Side-chain replacements in a minibinder against TagF

The target is TagF, a type VI secretion system-associated protein from Xanthobacteraceae: MPPDTLRGERSGGAGCGLFGKIPSKDDFLRRGLPMSFVAPWDAWLTRMMATGAEPTDAAWTAAYLTSPPWRFALDPGLAGPQGWIGVVASSLDRFGRAFPLTLAAPFARPLGILDLHEETRPFTDAMEAMVLQVIEGALDVDAAAAGLPGLAARLLPPAAENAVRRMTPEGASRADRTWVLTGRPLPSVGGAAADLLTWSLRAGAGGPVGLSCWWHEGWEGEPPAWLMTRGLPAPEMFLRMMDGRWSRAAGAECP

The starting design is a 64-residue minibinder: LDPELEREARLYAALSAEILAENRARGLETDIEIFIIDEGNVYLLDPDTGELKRLTPEDMRARD

Modelled complex:
């Protein structure tokens, strides 16, 4: 038994995989992803799907089905102990029940998270194509799962030992703030000022707080969008992500 | 008024203004918008002043 051969280095693609629903299957599928990712991710997505609790909510369903596939990067701790890079796209099961399909790969070292959309584009382009092909039935789930580790090995930037500098313990706000940019094309968000913002936001009152960054490069007439938030998006932000109406009032839901 | 909230908002605004200025200098500015969304409050960065403008519900409805 090789107990230690998996420790010191990131296993190349061993944690890559898929989780969610596709129209050709009766129920959830999972390939390659560890439960340490799937459990918290499933819990979060379940809360997001609950924003459309009624199966006959036509407005929600229309927004969901036209939602862009979202590319994402997660700091360690948001979905298990590892950081992640991936794509999540609106999907259904064979009975029409809504639940997204996610493709994800461990991302062993954080680069400036604000500019990851540029640095990971070859990989996230490929993942987006793959997730849509699987949903459409143009690519077999097992073939996708088999191919994803090699794709990550070829297209993700190499791992580096440059960890995000341990942040000072100055109290970061616990308020849920989301910074959203739109543009054609998305602006470059790199550099020292962006790193400083990132560092400040990761500093927490009781320790570091994980960030997630989300983007798409345009979809169905919606301009490209990029956002960053502490933790995973809240239900109200998820609703904005589905329809791209960042500045509209949340009046679609009345108490 | 939470002082930490105000400090973070100023940091967001300052860094967002730098991004807008750099992209304008490169000729890429025509449709960049920057929002900060805080517990249901929506702020839009004013590209000319660098200040965050809190949007009213009517402003939100009028913007598309």
């Amino acid at each position: 038994m090789p107990p230690d051969t998996l420790r010191g280095e990131r296993s190349g693609g061993a944690g890559c995989g898929l989780f969610g629903k596709i129209p050709s299957k009766d129920d959830f599928l999972r390939r390659g992803l560890p439960m340490s990712f799937v459990a918290p991710w499933d819990a979060w997505l379940t809360r997001m799907m609950a924003t459309g609790a009624e199966p006959t909510d036509a407005a929600w369903t229309a927004a969901y089905l036209t939602s862009p596939p979202w590319r994402f990067a997660l700091d360690p701790g948001l979905a298990g102990p590892q950081g992640w890079i991936g794509v999540v796209a609106s999907s259904l099961d064979r009975f029409g029940r809504a639940f997204p399909l996610t493709l994800a790969a461990p991302f062993a070292r954080p680069l400036g998270i604000l500019d990851l959309h540029e640095e990971t584009r070859p990989f996230t382009d490929a993942m987006e194509a793959m997730v849509l092909q699987v949903i459409e039935g143009a690519l077999d789930v097992d073939a996708a799962a088999a191919g994803l580790p090699g794709l990550a090995a070829r297209l993700l930037p190499p791992a580096a030992e440059n960890a995000v500098r341990r942040m000072t313990p100055e109290g970061a706000s616990r308020a849920d703030r989301t910074w959203v940019l739109t543009g054609r094309p998305l602006p470059s968000v790199g550099g020292a000022a962006a790193d400083l913002l990132t560092w400040s936001l990761r500093a927490g009152a009781g320790g570091p707080v994980g960030l997630s960054c989300w983007w798409h490069e345009g979809w169905e007439g919606e301009p490209p969008a990029w956002l960053m938030t502490r933790g995973l998006p809240a239900p109200e932000m998820f609703l904005r992500m589905m329809d791209g109406r960042w500045s509209r009032a949340a009046g679609a839901e009345c108490p | 008024l939470d002082p930490e909230l105000e400090r973070e908002a100023r940091l967001y605004a300052a860094l967002s203004a730098e991004i807008l200025a750099e992209n304008r200098a490169r000729g890429l500015e025509t449709d960049i918008e920057i929002f900060i969304i805080d517990e249901g409050n929506v702020y839009l960065l004013d590209p000319d002043t660098g200040e965050l403008k809190r949007l009213t519900p009517e402003d939100m409805r009028a913007r598309d």

Target residues named here are numbered above 100, and lower numbers belong to the binder. In the starting model, the binder's first strand pairs with a target strand through backbone hydrogen bonds to Thr178, Val180 and Thr182. Its first helix covers a largely hydrophobic surface including Trp179, Ala193, Leu197 and Leu201, with Arg177 at the edge. All structures and binding effects are computed, and none has been tested experimentally. Each step is compared with the baseline, the best design so far.

The first step, L15V, shortens a helix leucine that touches the target's Ala193 and Leu197. Predicted binding is essentially unchanged, and the baseline stays. Valine keeps both partners and also meets Leu114 and Trp179, so a smaller hydrophobic residue appears sufficient.

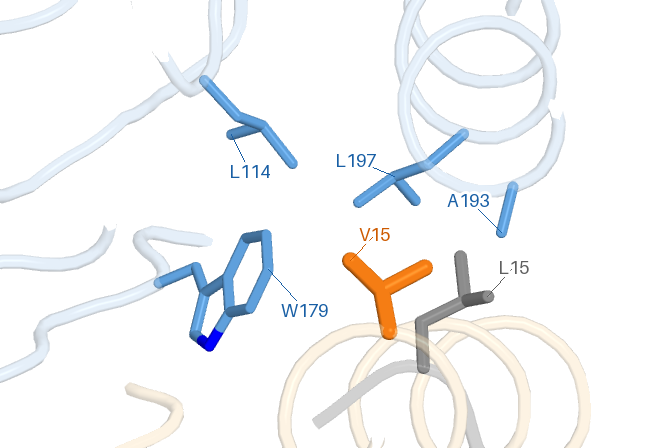
L15V, with the old side chain in gray, the new one in orange, and target Leu114, Trp179, Ala193 and Leu197 in blue. Only one of the repeated predictions is pictured each time, with dashes for its possible hydrogen bonds; the text counts only contacts that most of the models share.

L20D/I36A replaces helix residue Leu20, which has no lasting target contact, and strand residue Ile36, which grazes Thr178 and Trp179. The calculation strongly favors the pair, which becomes the baseline. Asp20 stays off the target, while Ala36 rests against Trp179. Binder Leu5 and Glu8 also engage that tryptophan, and Tyr12 reaches Leu181. A smaller residue at 36 may let the helix settle closer, although neither replacement is tested alone.

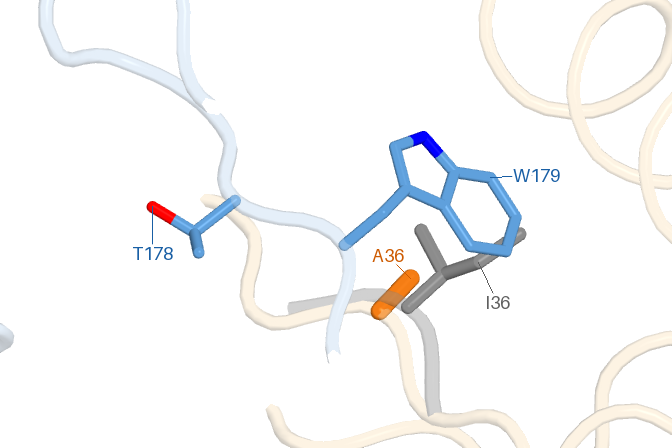
I36A beside target Thr178 and Trp179.

A36Y puts a large ring in place of the methyl group facing Trp179. The variant is predicted to bind more weakly. Tyrosine touches Arg177 and Trp179, but binder Leu5 loses both, suggesting that bulk on the strand crowds out the helix.

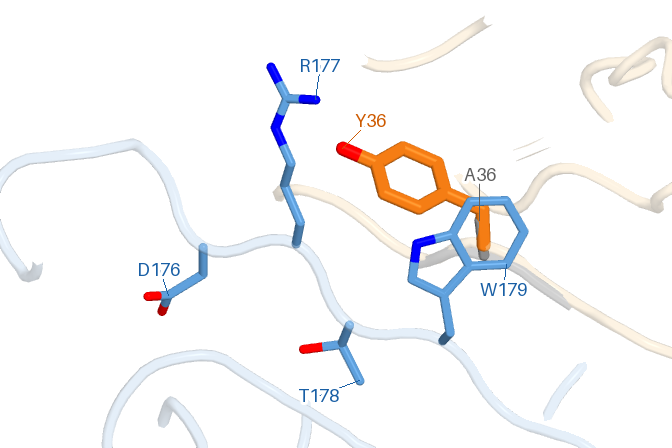
A36Y with target Asp176, Arg177, Thr178 and Trp179.

L5K/E18D alters two helix residues: Leu5, lying against Arg177 and Trp179, and Glu18, brushing Val189 and Ala193. The modelled interface deteriorates. The binder shifts, Lys5 finds no stable partner, Asp18 only skims Ala193, and salt bridges to Arg177 and Arg230 break. Losing leucine's hydrophobic contact is a plausible cause, but the shorter acid may contribute.

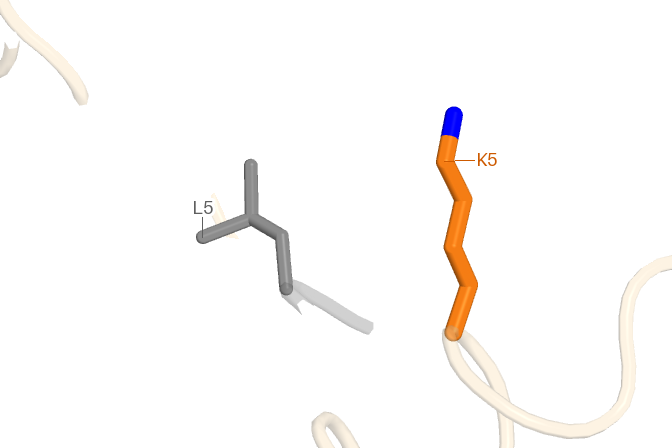
L5K, with the old binder superimposed on the new pose.

A9P replaces a helix alanine that touches Trp179. It is computed to be highly unfavorable. Proline makes no lasting target contact, and the repositioned binder loses Leu5's contact with Trp179 and salt bridges from Glu4 and Glu8. Lacking a backbone amide hydrogen, proline probably distorts the helix.

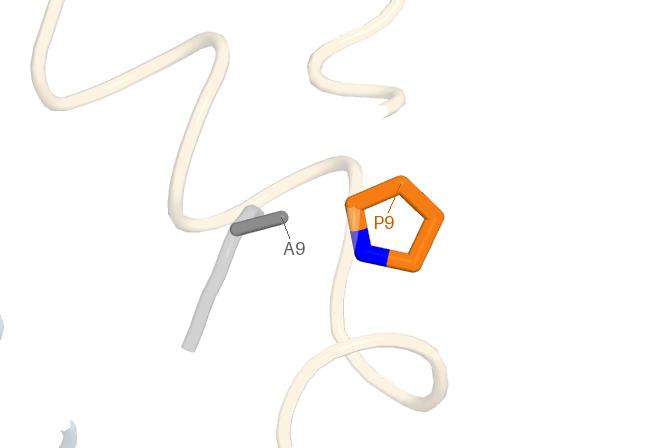
A9P, with the old binder overlaid on the new pose.

E8W exchanges a helix glutamate that forms salt bridges with Arg177 and Arg230, hydrogen-bonds to Trp179 and touches Leu201. Much weaker binding is predicted. Tryptophan reaches the same residues without those polar bonds, which suggests that filling the space cannot substitute for pairing the charges.

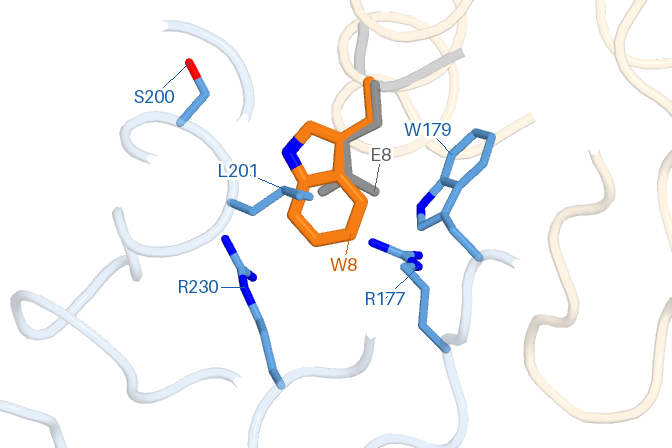
E8W among target Arg177, Trp179, Leu201 and Arg230.

R7S/A36I removes a positive helix charge near the target's Arg230 and restores isoleucine where Ala36 meets Trp179. The calculation disfavors it. Ser7 has no steady partner, and although Ile36 touches Arg177 and Trp179, Glu8 loses its hydrogen bond to Trp179 and Tyr12 leaves Leu181. Both contacts arrived with L20D/I36A, again suggesting that 36 should be small, though serine's share is unresolved.

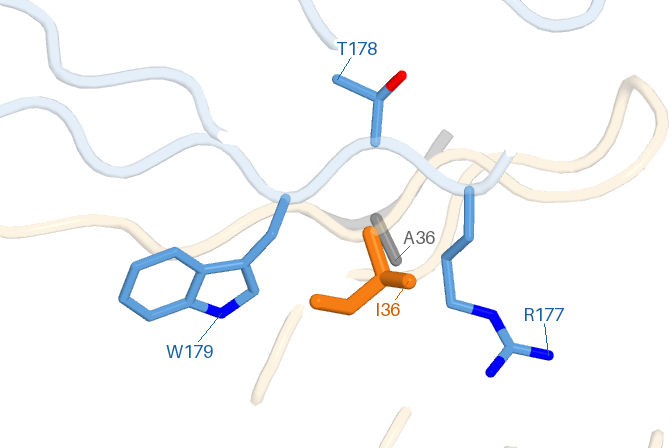
A36I beside target Arg177, Thr178 and Trp179.

In N23M/F35L, the old helix asparagine grazes Pro185, while the strand phenylalanine lies against Trp246 and Ser247 and pairs its backbone with Val180. This step is strongly disfavored by the calculation. The binder cannot be placed reliably, so contacts offer no explanation.

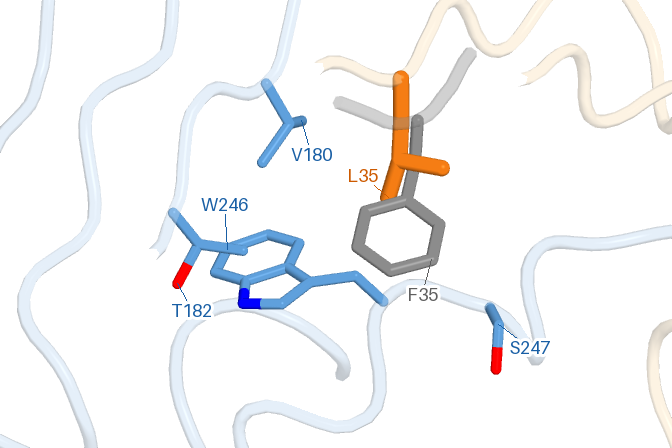
F35L from N23M/F35L, with target Val180, Thr182, Trp246 and Ser247.

L5E/G40H changes the leucine against Arg177 and Trp179, along with a loop glycine lightly touching Arg240. The modelled interface deteriorates sharply. Glu5 holds no target residue, His40 only brushes Gly251 and Ala252, and the binder moves, losing salt bridges from Asp2 and Glu4. Either charge at position 5 now accompanies a loss, consistent with a hydrophobic preference, though neither is tested alone.

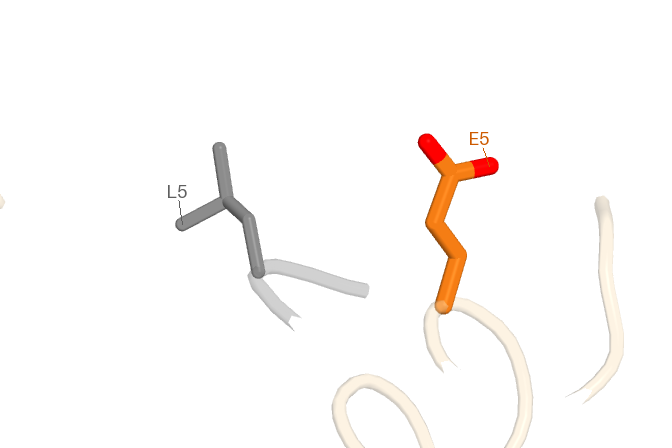
L5E, with the old binder superimposed on the new pose.

E8Y/F35M replaces the glutamate bridging Arg177 and Arg230 and the phenylalanine against Trp246 and Ser247. The pair is computed to be unfavorable. Met35 preserves the strand contacts, but the binder shifts, with Tyr8 now against Leu196, Trp199 and Ser200. As with tryptophan at position 8, the missing carboxylate is a likely cause.

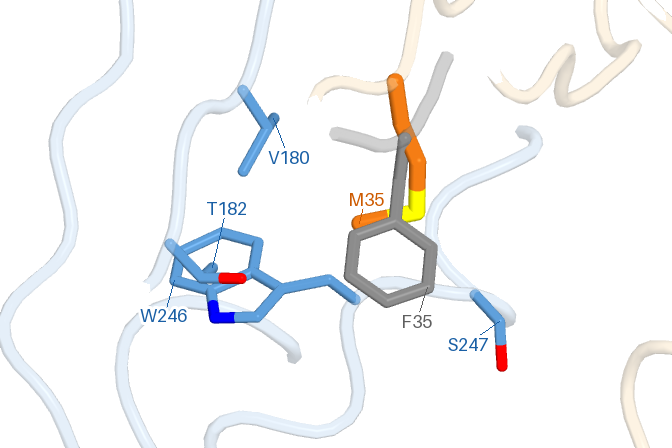
F35M with target Val180, Thr182, Trp246 and Ser247.

L11S/I34V trims helix residue Leu11, which touches Leu197, and strand residue Ile34, which touches Trp179 and Leu181. Predicted binding weakens. Val34 keeps both partners, whereas Ser11 merely skims Leu196 and Ser200. Reduced hydrophobic burial at either position could be responsible.

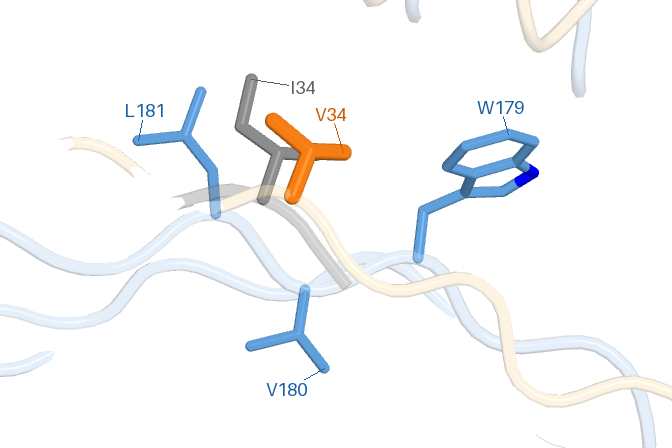
I34V beside target Trp179, Val180 and Leu181.

L11F/F35L enlarges the residue against Leu197 and shrinks the one against Trp246 and Ser247. The calculation disfavors the combination. Phe11 spreads over Leu196, Leu197 and Ser200, while Leu35 keeps Val180 and Trp246 but loses Ser247. These contacts do not clearly explain the decline.

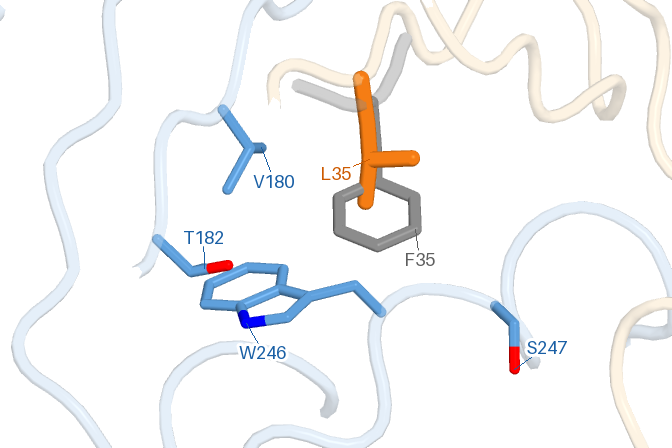
F35L from L11F/F35L, with target Val180, Thr182, Trp246 and Ser247.

F35L alone removes the ring beside Trp246 and Ser247. It is computed to be about neutral, and the baseline keeps phenylalanine. Leucine retains both contacts and the backbone bond to Val180. The earlier losses with F35L therefore probably stem from N23M and L11F, alone or in combination with it.

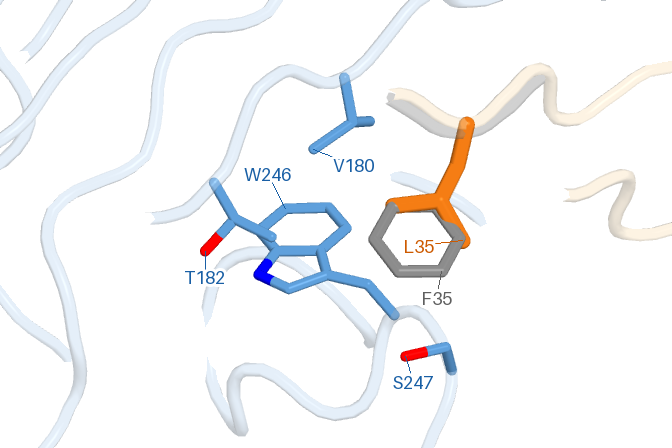
F35L alone, with target Val180, Thr182, Trp246 and Ser247.

S16Y replaces a helix serine that has no lasting target contact. The variant is predicted to bind more tightly and becomes the baseline. Tyr16 also stays off the target, but binder Glu18 gains contacts with Val189 and Gly191 and a hydrogen bond to the Ala192 backbone, while Leu15 leaves Val189 and Met60 leaves Ser247. The benefit seems indirect, perhaps through an adjustment of the helix.

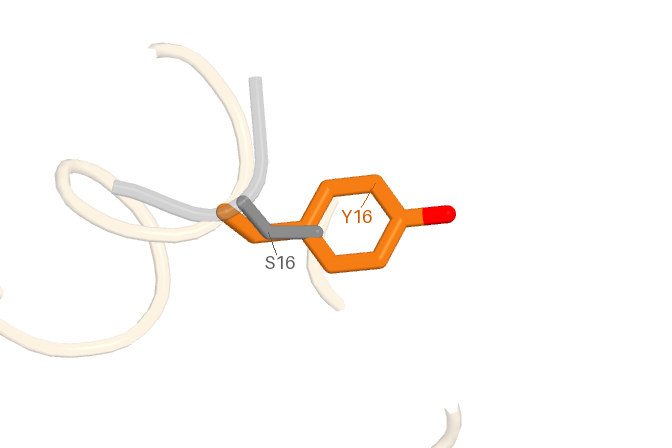
S16Y, with no target residue close enough to be drawn.

V42Y/L55S changes a second-strand valine and a loop leucine, both touching Ser247. The modelled interface deteriorates. Tyr42 hydrogen-bonds to Glu236 and Arg240 and lies along Trp246 to Ala249, but Ser55 only grazes Ser247, and the backbone of binder Gly40 loses its bond to Glu236. These losses may outweigh the added contacts.

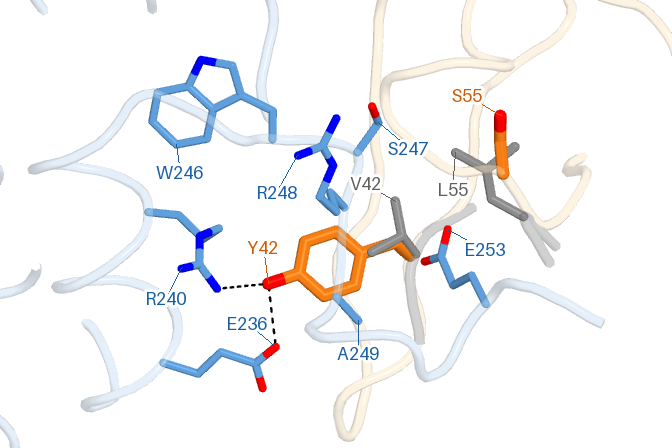
V42Y/L55S near target Glu236, Arg240, Trp246, Ser247, Arg248 and Ala249.

A9L enlarges an alanine that only brushes Trp179 in this baseline. The replacement is computed to be unfavorable. Leucine meets Trp179 more fully, but Glu18 loses Val189 and its bond to the Ala194 backbone, and Ile32 leaves Leu181. The added bulk may wedge the helix out of position.

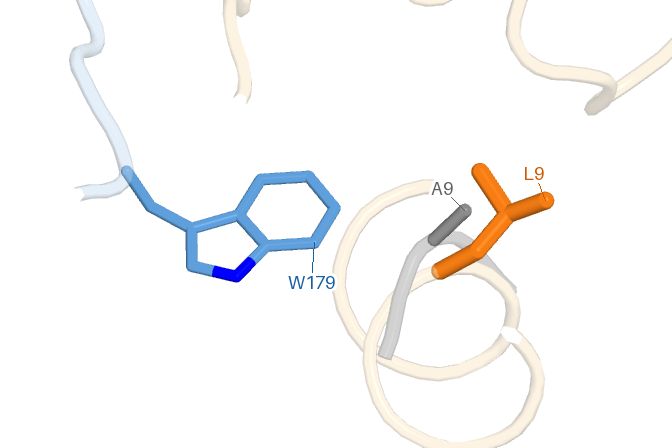
A9L beside target Trp179.

I37L/L52F alters Ile37, which touches Met237 and pairs its backbone with Thr178, and third-strand Leu52, which touches Trp179. The variant is predicted to bind far more weakly. Both new residues keep those partners, yet Tyr12 loses Leu181 and Glu18 loses Val189 and Ala194. Altered shape may disturb the helix, though the contacts hardly explain so large an effect.

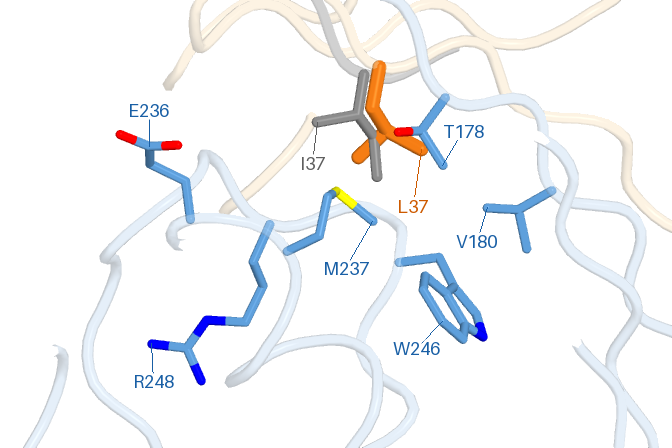
I37L among target Thr178, Val180, Met237 and Trp246.

I32A/R63Q replaces a strand isoleucine against Leu181 and Gly183 and a second-helix arginine that skims Ser247. The calculation disfavors this step. Gln63 hydrogen-bonds to Ser247 and touches Arg248, but Ala32 scarcely reaches the target, Tyr12 loses Leu181 and Ile19 loses Val189. A gap in the hydrophobic cluster may cost more than the new bond returns.

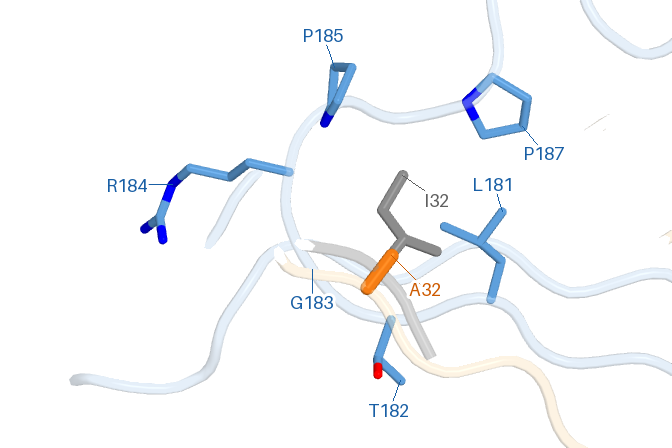
I32A near target Leu181, Thr182, Gly183 and Pro187.

The best design overall, strongly favored over the start by the calculation, carries S16Y/L20D/I36A: LDPELEREARLYAALYAEIDAENRARGLETDIEIFAIDEGNVYLLDPDTGELKRLTPEDMRARD

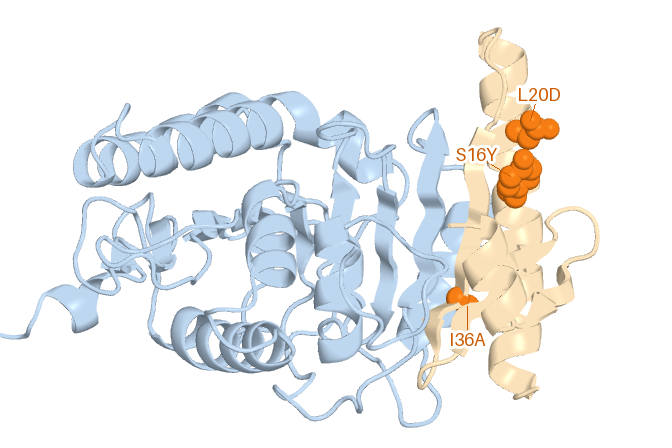
The final complex, with the target pale blue, the binder pale orange and the side chains changed by S16Y/L20D/I36A as orange spheres.

Against TagF, the predictions favor a binder strand that pairs with the target through positions 31, 33, 35 and 37, beside a helix covering Trp179 and Leu197. Hydrophobic Leu5, Leu11, Tyr12, Ile32 and Ile34 line this interface. Position 8 is best served by an acid that reaches Arg177, Arg230 and Trp179, while Glu18 bonds to the target backbone from Ala192 to Ala194. Alanine is favored at 9 and 36, and tyrosine over serine at 16 despite its lack of direct contact. Valine at 15 and leucine at 35 are tolerated.

The predictions argue against proline at 9, bulk at 9 or 36, and aromatic residues at 8. Less certainly, because the evidence comes from paired replacements, they disfavor charge at 5, serine or phenylalanine at 11, methionine at 23, shortening 32 or 55, and reshaping 37 and 52 together. An added contact is generally not favored when it displaces those already in place.